Side-chain changes in a minibinder designed against polyamine-modulated factor 1

The target, polyamine-modulated factor 1: MEAEAVPSTSGVSSGSEQPGAAETPGRLLIFNTLVDKFLEGLVDAGSYQRFARCYKKFYKLQPELTRGIYDQFVAQLHSSIKAEIQEIKEEGNLEALLDSLDKMEKEATTETEIPW

The starting binder, 65 residues long: MSLRELQRRLERAVERAVEREWGLLPPPADGSSLGAARRSRDRSIRRMVREARRAIRSIIRELAQ

Backbone model:
């Protein structure tokens, strides 16, 4: 699994300057990117047209009430998922864990490439 | 597992969850029982949050390998 960028010239974050390695993004950037794509996809998949299709009979009878229910649902879902993401990040010190994994991988790669 | 494949897996999980939860939400009755609709919405949100948590933990496990 490829990791994502951190701050530095190449966008990889560590306690030191990133070496000129293959510009592989750090794990935290990959995580944030995937989570953002997931949340974006969840919101896009829950479009009003899809919701109205699922509630076709109610939509035909009361279209304005159906819209109101949809708007409340999406707003609450989006807020709840964002809060959950933030909680997961804090629970495990995820940023520190992912940065530590990037650092260990960089150190292992550097040792492997150095002649004895 | 490649990052592209992980992203596709998450996108499919999102679509499946949305189809299930939108299809399972009971419509409000005529004359509108907002209490029942709110309770059904909260339950559906909790299920979707649980699925999102599972998906995010799967991403973390893959990144930690």
């Amino acid at each position: 699994m490829e990791a994502e960028a951190v701050p530095s010239t190449s966008g990889v974050s560590s306690g030191s300057e990133q070496p000129g390695a293959a510009e592989t993004p750090g794990r935290l950037l990959i995580f944030n990117t995937l989570v953002d794509k997931f949340l974006e996809g969840l919101v896009d998949a829950g479009s009003y047209q899809r919701f109205a299709r699922c509630y076709k009979k109610f939509y035909k009878l009361q279209p304005e009430l159906t819209r109101g229910i949809y708007d409340q649902f999406v707003a609450q879902l989006h807020s709840s998922i964002k809060a959950e993401i933030q909680e997961i990040k804090e629970e495990g010190n995820l940023e520190a864990l992912l940065d530590s994994l990037d650092k260990m991988e960089k150190e292992a790669t550097t040792e492997t490439e150095i002649p004895w | 597992m490649s990052l592209r494949e992980l992203q596709r897996r998450l996108e499919r999980a999102v679509e499946r969850a949305v189809e299930r939860e939108w299809g399972l939400l009971p419509p409000p009755a005529d004359g509108s029982s907002l209490g029942a609709a709110r309770r059904s919405r909260d339950r559906s949100i909790r299920r979707m949050v649980r699925e999102a948590r599972r998906a995010i933990r799967s991403i973390i496990r893959e990144l930690a390998q």

The site is largely helical. Target I30, F31, L34 and F38 form a hydrophobic strip, while target F51, Y55, F58 and F73 form an aromatic patch. The binder covers both with two helices and a connecting loop, making salt bridges to target R50, E84 and E91.

All structures and binding outcomes here are computed predictions, not measurements. Each trial mutates the parent, meaning the best binder so far, and only improvements are carried forward.

1. L3D, L25F and I56K alter all three binder segments. L3 in helix 1 rests on target I30, loop residue L25 on target F51 and Y55, and I56 in helix 2 on target F31, I85 and I88. The mutations are predicted to make binding far worse, and the parent stays. No reliable pose emerges, but charging two hydrophobic contact positions is a plausible cause.

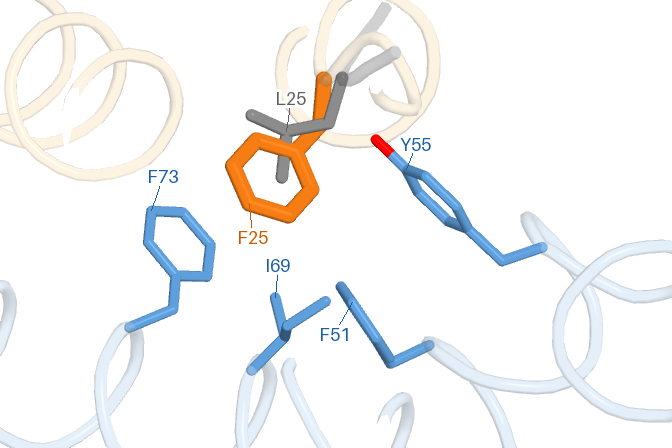
L25F, laid onto the parent's pose near target F51, Y55, I69 and F73, with the old side chain gray, the new one orange and target residues blue. In every panel, a dashed line is a polar contact in that particular model; the description keeps to bonds found in a majority of the models.

2. E19Q neutralizes a helix 1 glutamate that forms a salt bridge with target R50. Under E19Q, predicted affinity holds steady, and the parent is retained. Glutamine still lies against target R50, and binder Q7 gains contact with target L34. The charge pair therefore seems dispensable.

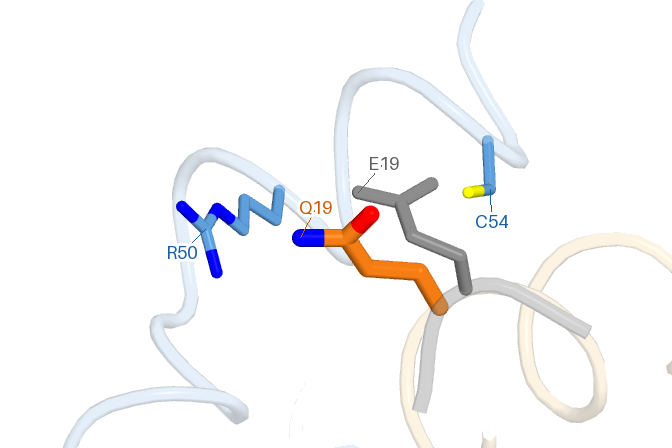
E19Q beside target R50 and C54.

3. D30L replaces a loop aspartate that has no lasting contact with the target. With D30L installed, the design is expected to be an equivalent binder, so D30 stays. The leucine only grazes target Q62, probably burying too little surface to matter.

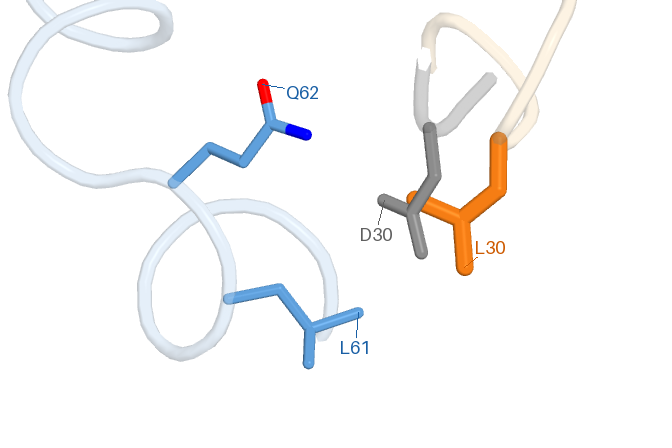
D30L near target L61 and Q62.

4. L25I, V49F and L63Y reshape three hydrophobic side chains. L25 contacts target F51 and Y55, V49 meets target S80 and E84, and L63 lies on target I30 and F31 with a backbone hydrogen bond to target R27. All told, the variant is predicted to bind more weakly and is set aside. Its placement is uncertain, so contacts cannot explain the loss.

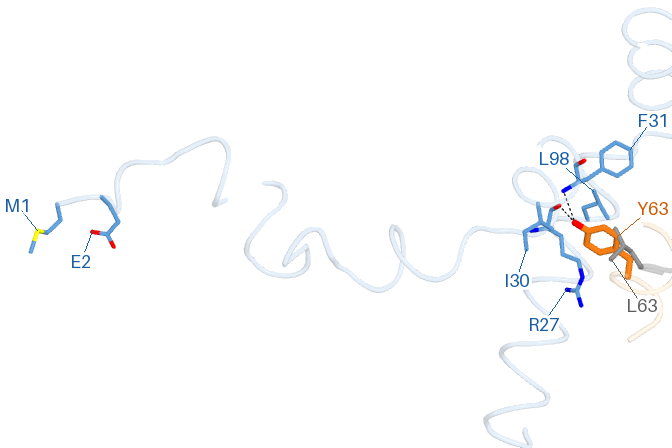
L63Y with target R27, I30, F31 and L98.

5. V18L, P28W and L63E change residues that touch, respectively, target A45, target F58, and target R27, I30 and F31. The variant's computed affinity comes out far behind that of the parent, which stays. There is no dependable pose to inspect. A carboxylate beside hydrophobic residues could be costly, as could losing a proline that restrains the loop, but neither effect is isolated.

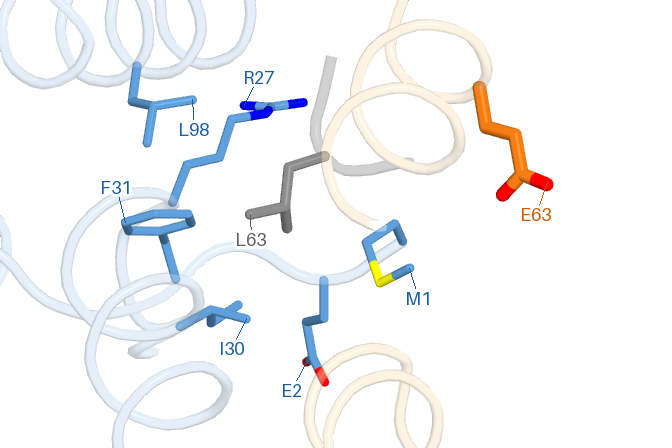
L63E, laid onto the parent's pose near target R27, I30, F31 and L98.

6. P26E replaces a loop proline that only brushes target Y55. With P26E, the binder appears in the model to bind more tightly, and this variant becomes the parent. Glutamate makes the same marginal contact, so direct interactions do not explain the gain. Releasing proline's backbone constraint may let the loop settle more favorably.

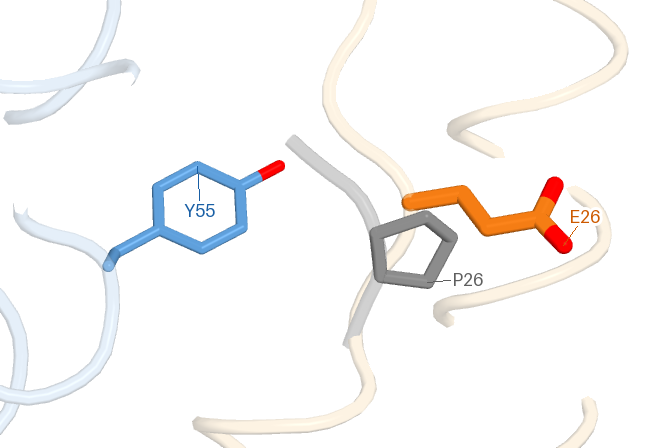
P26E beside target Y55.

7. E15W puts a large aromatic ring on helix 1, where glutamate skims target A45 and R50. The mutation makes no appreciable difference to predicted binding and is not kept. Tryptophan finds no stable partner. The pose shifts, bringing binder M1 onto target G92 and L94 while binder V14 and V18 leave target L42 and A45. These changes may offset one another.

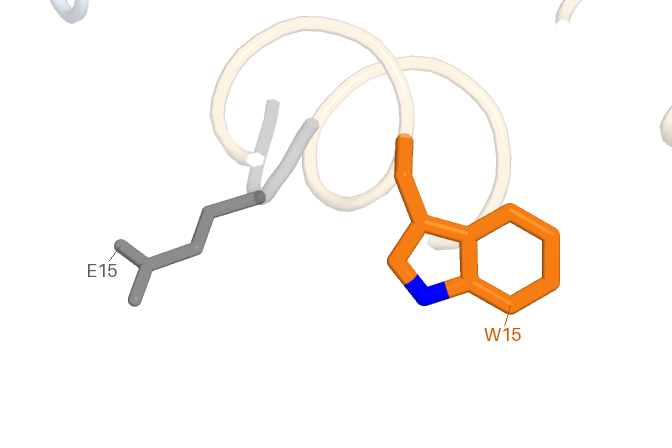
E15W, with the parent laid onto the new pose and no target residue near enough to draw.

8. Q7Y, P28W and R57H come together. Q7 lightly touches target L34 and K37, P28 rests on target F58 and I69, and R57 forms a salt bridge with target E91. Under these mutations, predicted affinity goes down, and the parent stands. Y7 reaches target K37 and H57 meets target I88, but the salt bridge is gone, W28 has no steady partner and binder P27 leaves target F58. Poorer loop packing is a reasonable suspect, though P28W is not tested alone.

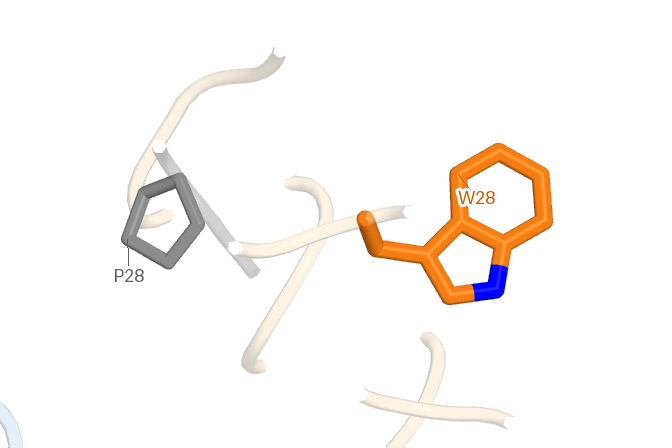
P28W, with the parent laid onto the new pose and no target residue within drawing range.

9. I59R introduces a charge where helix 2 lies against target F31 and L34. With I59R installed, the design is expected to be an inferior binder, so I59 stays. Arginine keeps contact with target L34 but loses F31, and the pose shifts, drawing binder W22 off target G46 and R50. The hydrophobic strip probably cannot compensate for stripping water from a charged group.

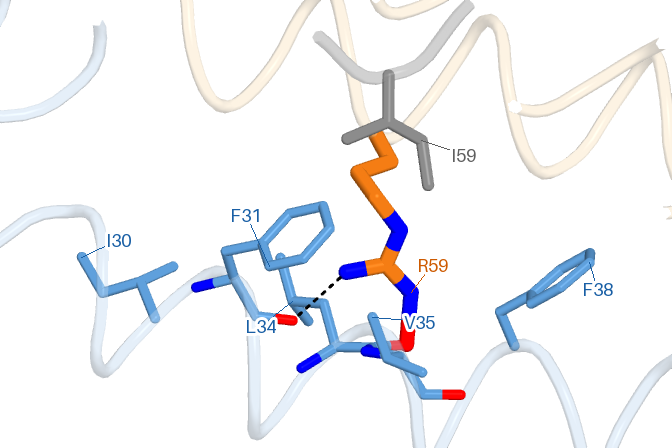
I59R among target I30, F31, L34, V35 and F38.

10. I45Y, I59V and L63N all lie in helix 2. I45 contacts target F73, Q76 and L77, while I59 and L63 together cover target I30, F31 and L34. All told, the variant is predicted to bind more weakly and is dropped. In a shifted pose, Y45 keeps target F73 and Q76 but loses L77, V59 has no lasting contact, and N63 merely grazes target L97, L101 and M104. Uncovering the strip likely contributes.

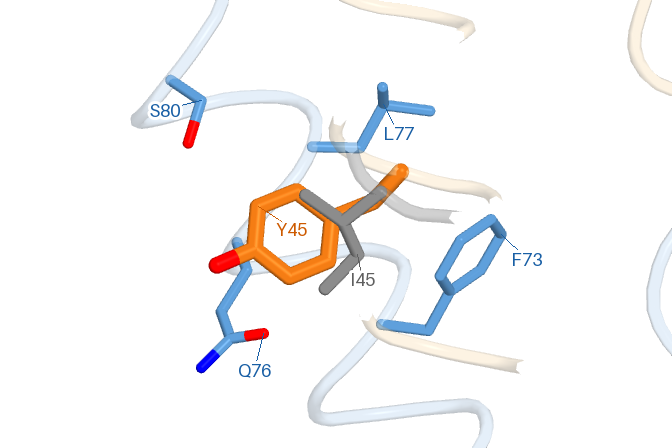
I45Y beside target F73, Q76, L77 and S80.

11. R41Q shortens a helix 2 residue that hydrogen-bonds to target Q72 and Q76 and leans on target F73. The variant's computed affinity comes out even with that of the parent, which stays. Glutamine retains the F73 contact without the hydrogen bonds, suggesting that those bonds bring little net benefit.

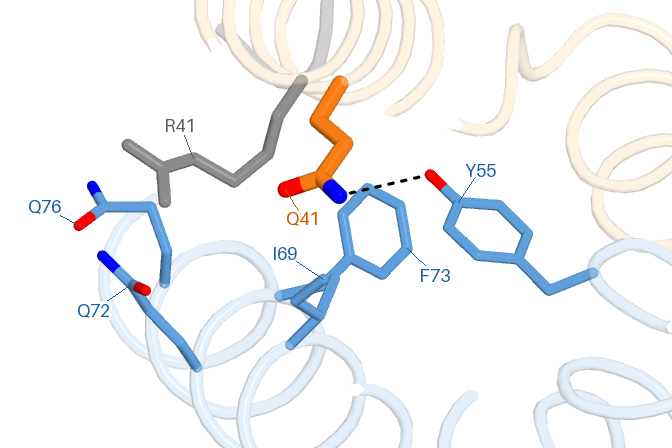
R41Q with target Q72, F73 and Q76.

12. E15K, R41L and A55F involve both helices. E15 skims target A45 and R50, R41 engages target Q72, F73 and Q76, and A55 touches target F38. With these mutations, the binder appears in the model to bind far more tightly, and it becomes the parent, P26E included. The pose shifts. L41 nestles among target F51, Y55 and F73, F55 meets target F38, and K15 has no steady partner. Greater hydrophobic burial at both aromatic surfaces is a likely explanation, although no single mutation can be credited.

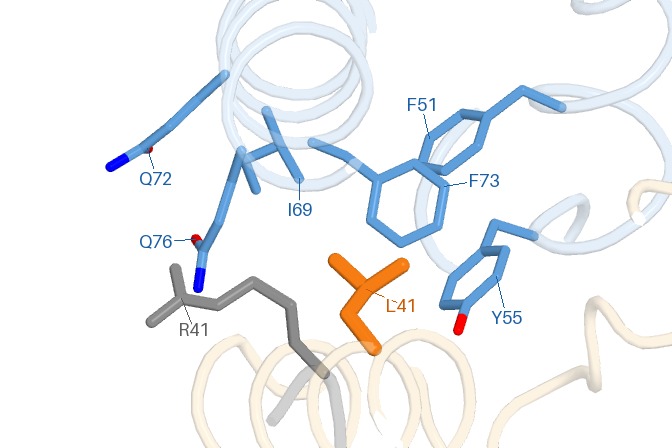
R41L among target F51, Y55, Q72, F73 and Q76.

13. L10R, E11R and F55L face the hydrophobic strip. L10 contacts target L34, E11 contacts target L34 and K37, and F55 lies on target F38. The mutations are predicted to make binding worse and are discarded. R10 and L55 keep those partners, whereas R11 only brushes target T33 and L34. Added positive charge near target K37 may be responsible, or the smaller side chain against target F38.

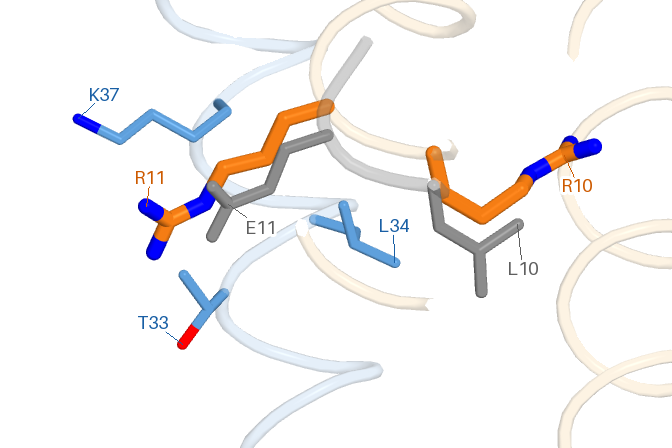
E11R and L10R near target T33, L34 and K37.

14. R57V removes the helix 2 arginine that pairs with target E91. Under R57V, predicted affinity holds steady, and the parent is unchanged. Valine scarcely reaches target I88 and cannot form the salt bridge. Exposed charge pairs compete with water, which may explain why this one is so little missed.

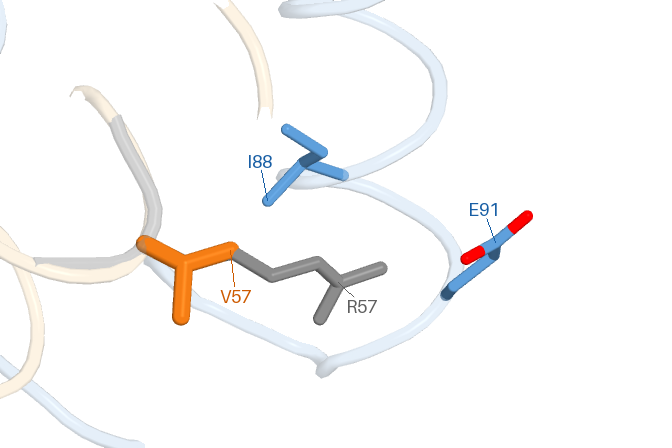
R57V near target I88 and E91.

15. P27F replaces a loop proline that sits against target C54. With P27F installed, the design is expected to be a greatly inferior binder, so P27 stays. Phenylalanine reaches target Y55, F58 and I69, but binder A17 and E21 lose target F38, and binder E11 loses target K37. Accommodating the ring seems to disturb helix 1, a cost that new local contacts need not repay.

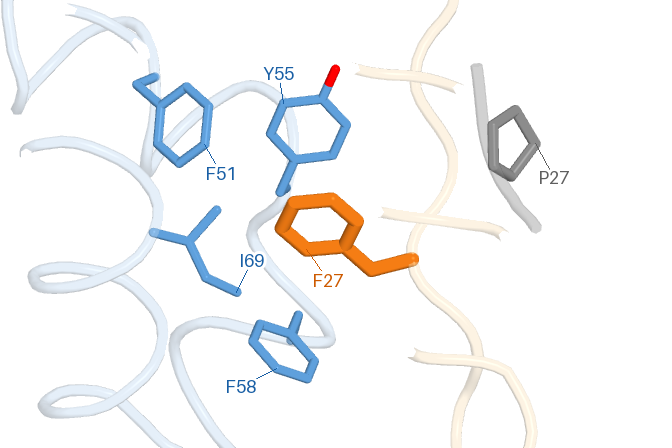
P27F near target F51, Y55, F58 and I69, with the parent laid onto the new pose.

16. S40M lengthens a helix 2 serine that both touches and hydrogen-bonds to target Y55. All told, the variant is predicted to bind more weakly and is not kept. Methionine loses the bond and makes only glancing contact with the tyrosine, while binder L25 loses target F51. A small hydroxyl side chain probably fits this spot better than a long nonpolar one.

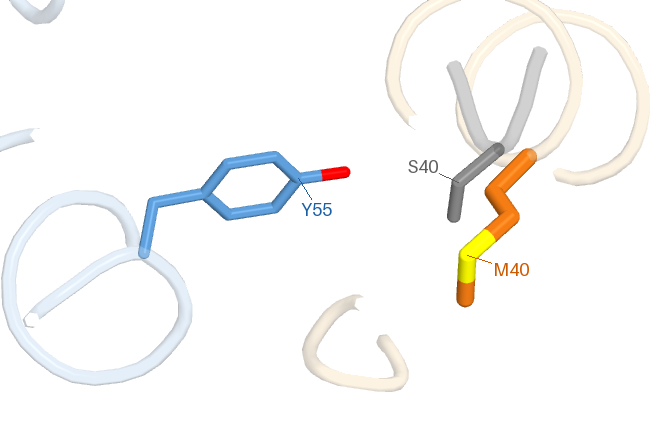
S40M beside target Y55.

17. L3I, L34W and L63D replace three binder leucines. L3 contacts target T24, R27 and I30, binder L34 in helix 2 contacts target F58, and L63 contacts target R27 and F31. The variant's computed affinity comes out behind that of the parent, which stays. I3 makes only faint contacts, W34 moves to target I69, and D63 keeps the backbone hydrogen bond to target R27 but leaves F31. Weaker hydrophobic packing at both ends of the binder may account for the decline.

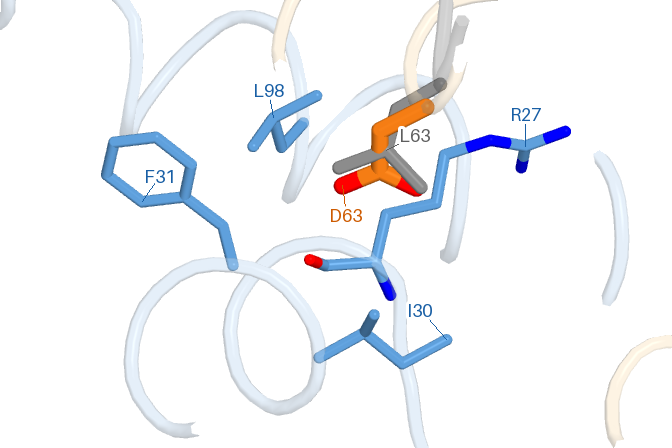
L63D with target R27, I30, F31 and L98.

18. L3M, E11Y and V49K change residues that touch, respectively, target T24, R27 and I30, target L34 and K37, and target E84. With these mutations, the binder appears in the model to bind about as tightly, and the parent remains. M3 preserves leucine's contacts, Y11 lies on target T33 and L34, and K49 meets target S80 and forms a salt bridge with target E84. Each may be tolerated, or small effects may cancel.

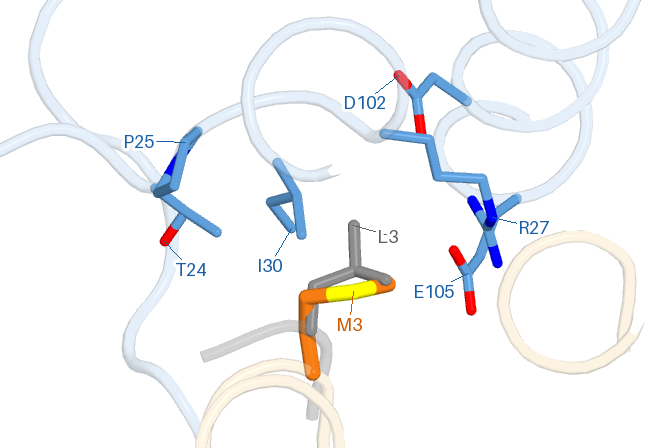
L3M near target T24, P25, R27 and I30.

The best design overall comes from trial 12. It carries E15K, P26E, R41L and A55F, has a confidently modelled interface, and is predicted to bind far better than the starting binder.

Its sequence: MSLRELQRRLERAVKRAVEREWGLLEPPADGSSLGAARRSLDRSIRRMVREARRFIRSIIRELAQ

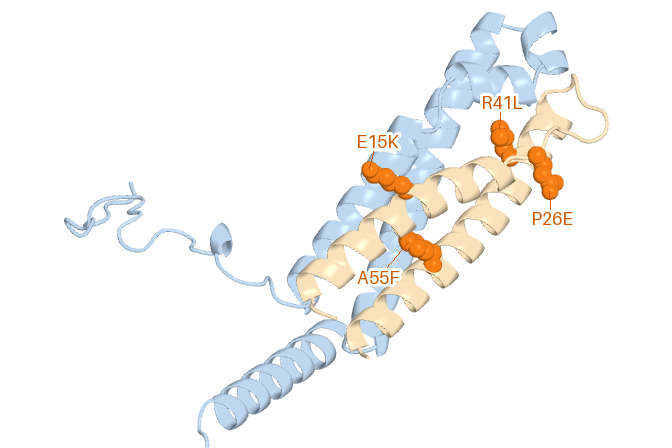
The whole final complex, with the target pale blue, the binder pale orange and side chains that differ from the start as orange spheres.

The predictions favor hydrophobic coverage of both parts of the site. Around target F31, this comes from aliphatic side chains at binder I56, I59, I60 and L63. Further along the strip, binder L10 and V14 cover target L34, and F55 meets target F38. At the aromatic patch, binder W22, L25, L41 and I45 surround target F73. The support for L41 and F55 is joint, since they arrive together with K15.

Near target C54 and Y55, the preferences are position-specific: glutamate over proline at binder 26, proline over phenylalanine at 27, and a small, hydrogen-bonding serine over methionine at 40. Binder positions 15, 19, 30 and 57 are more permissive, and the salt bridges to target R50 and E91 each seem to add little predicted affinity.

The predictions disfavor charge against the strip, shown most directly by arginine at binder 59 and suggested by combined mutations at 3, 10, 56 and 63. They also disfavor a bulky aromatic residue in place of binder P27 and, less certainly, P28.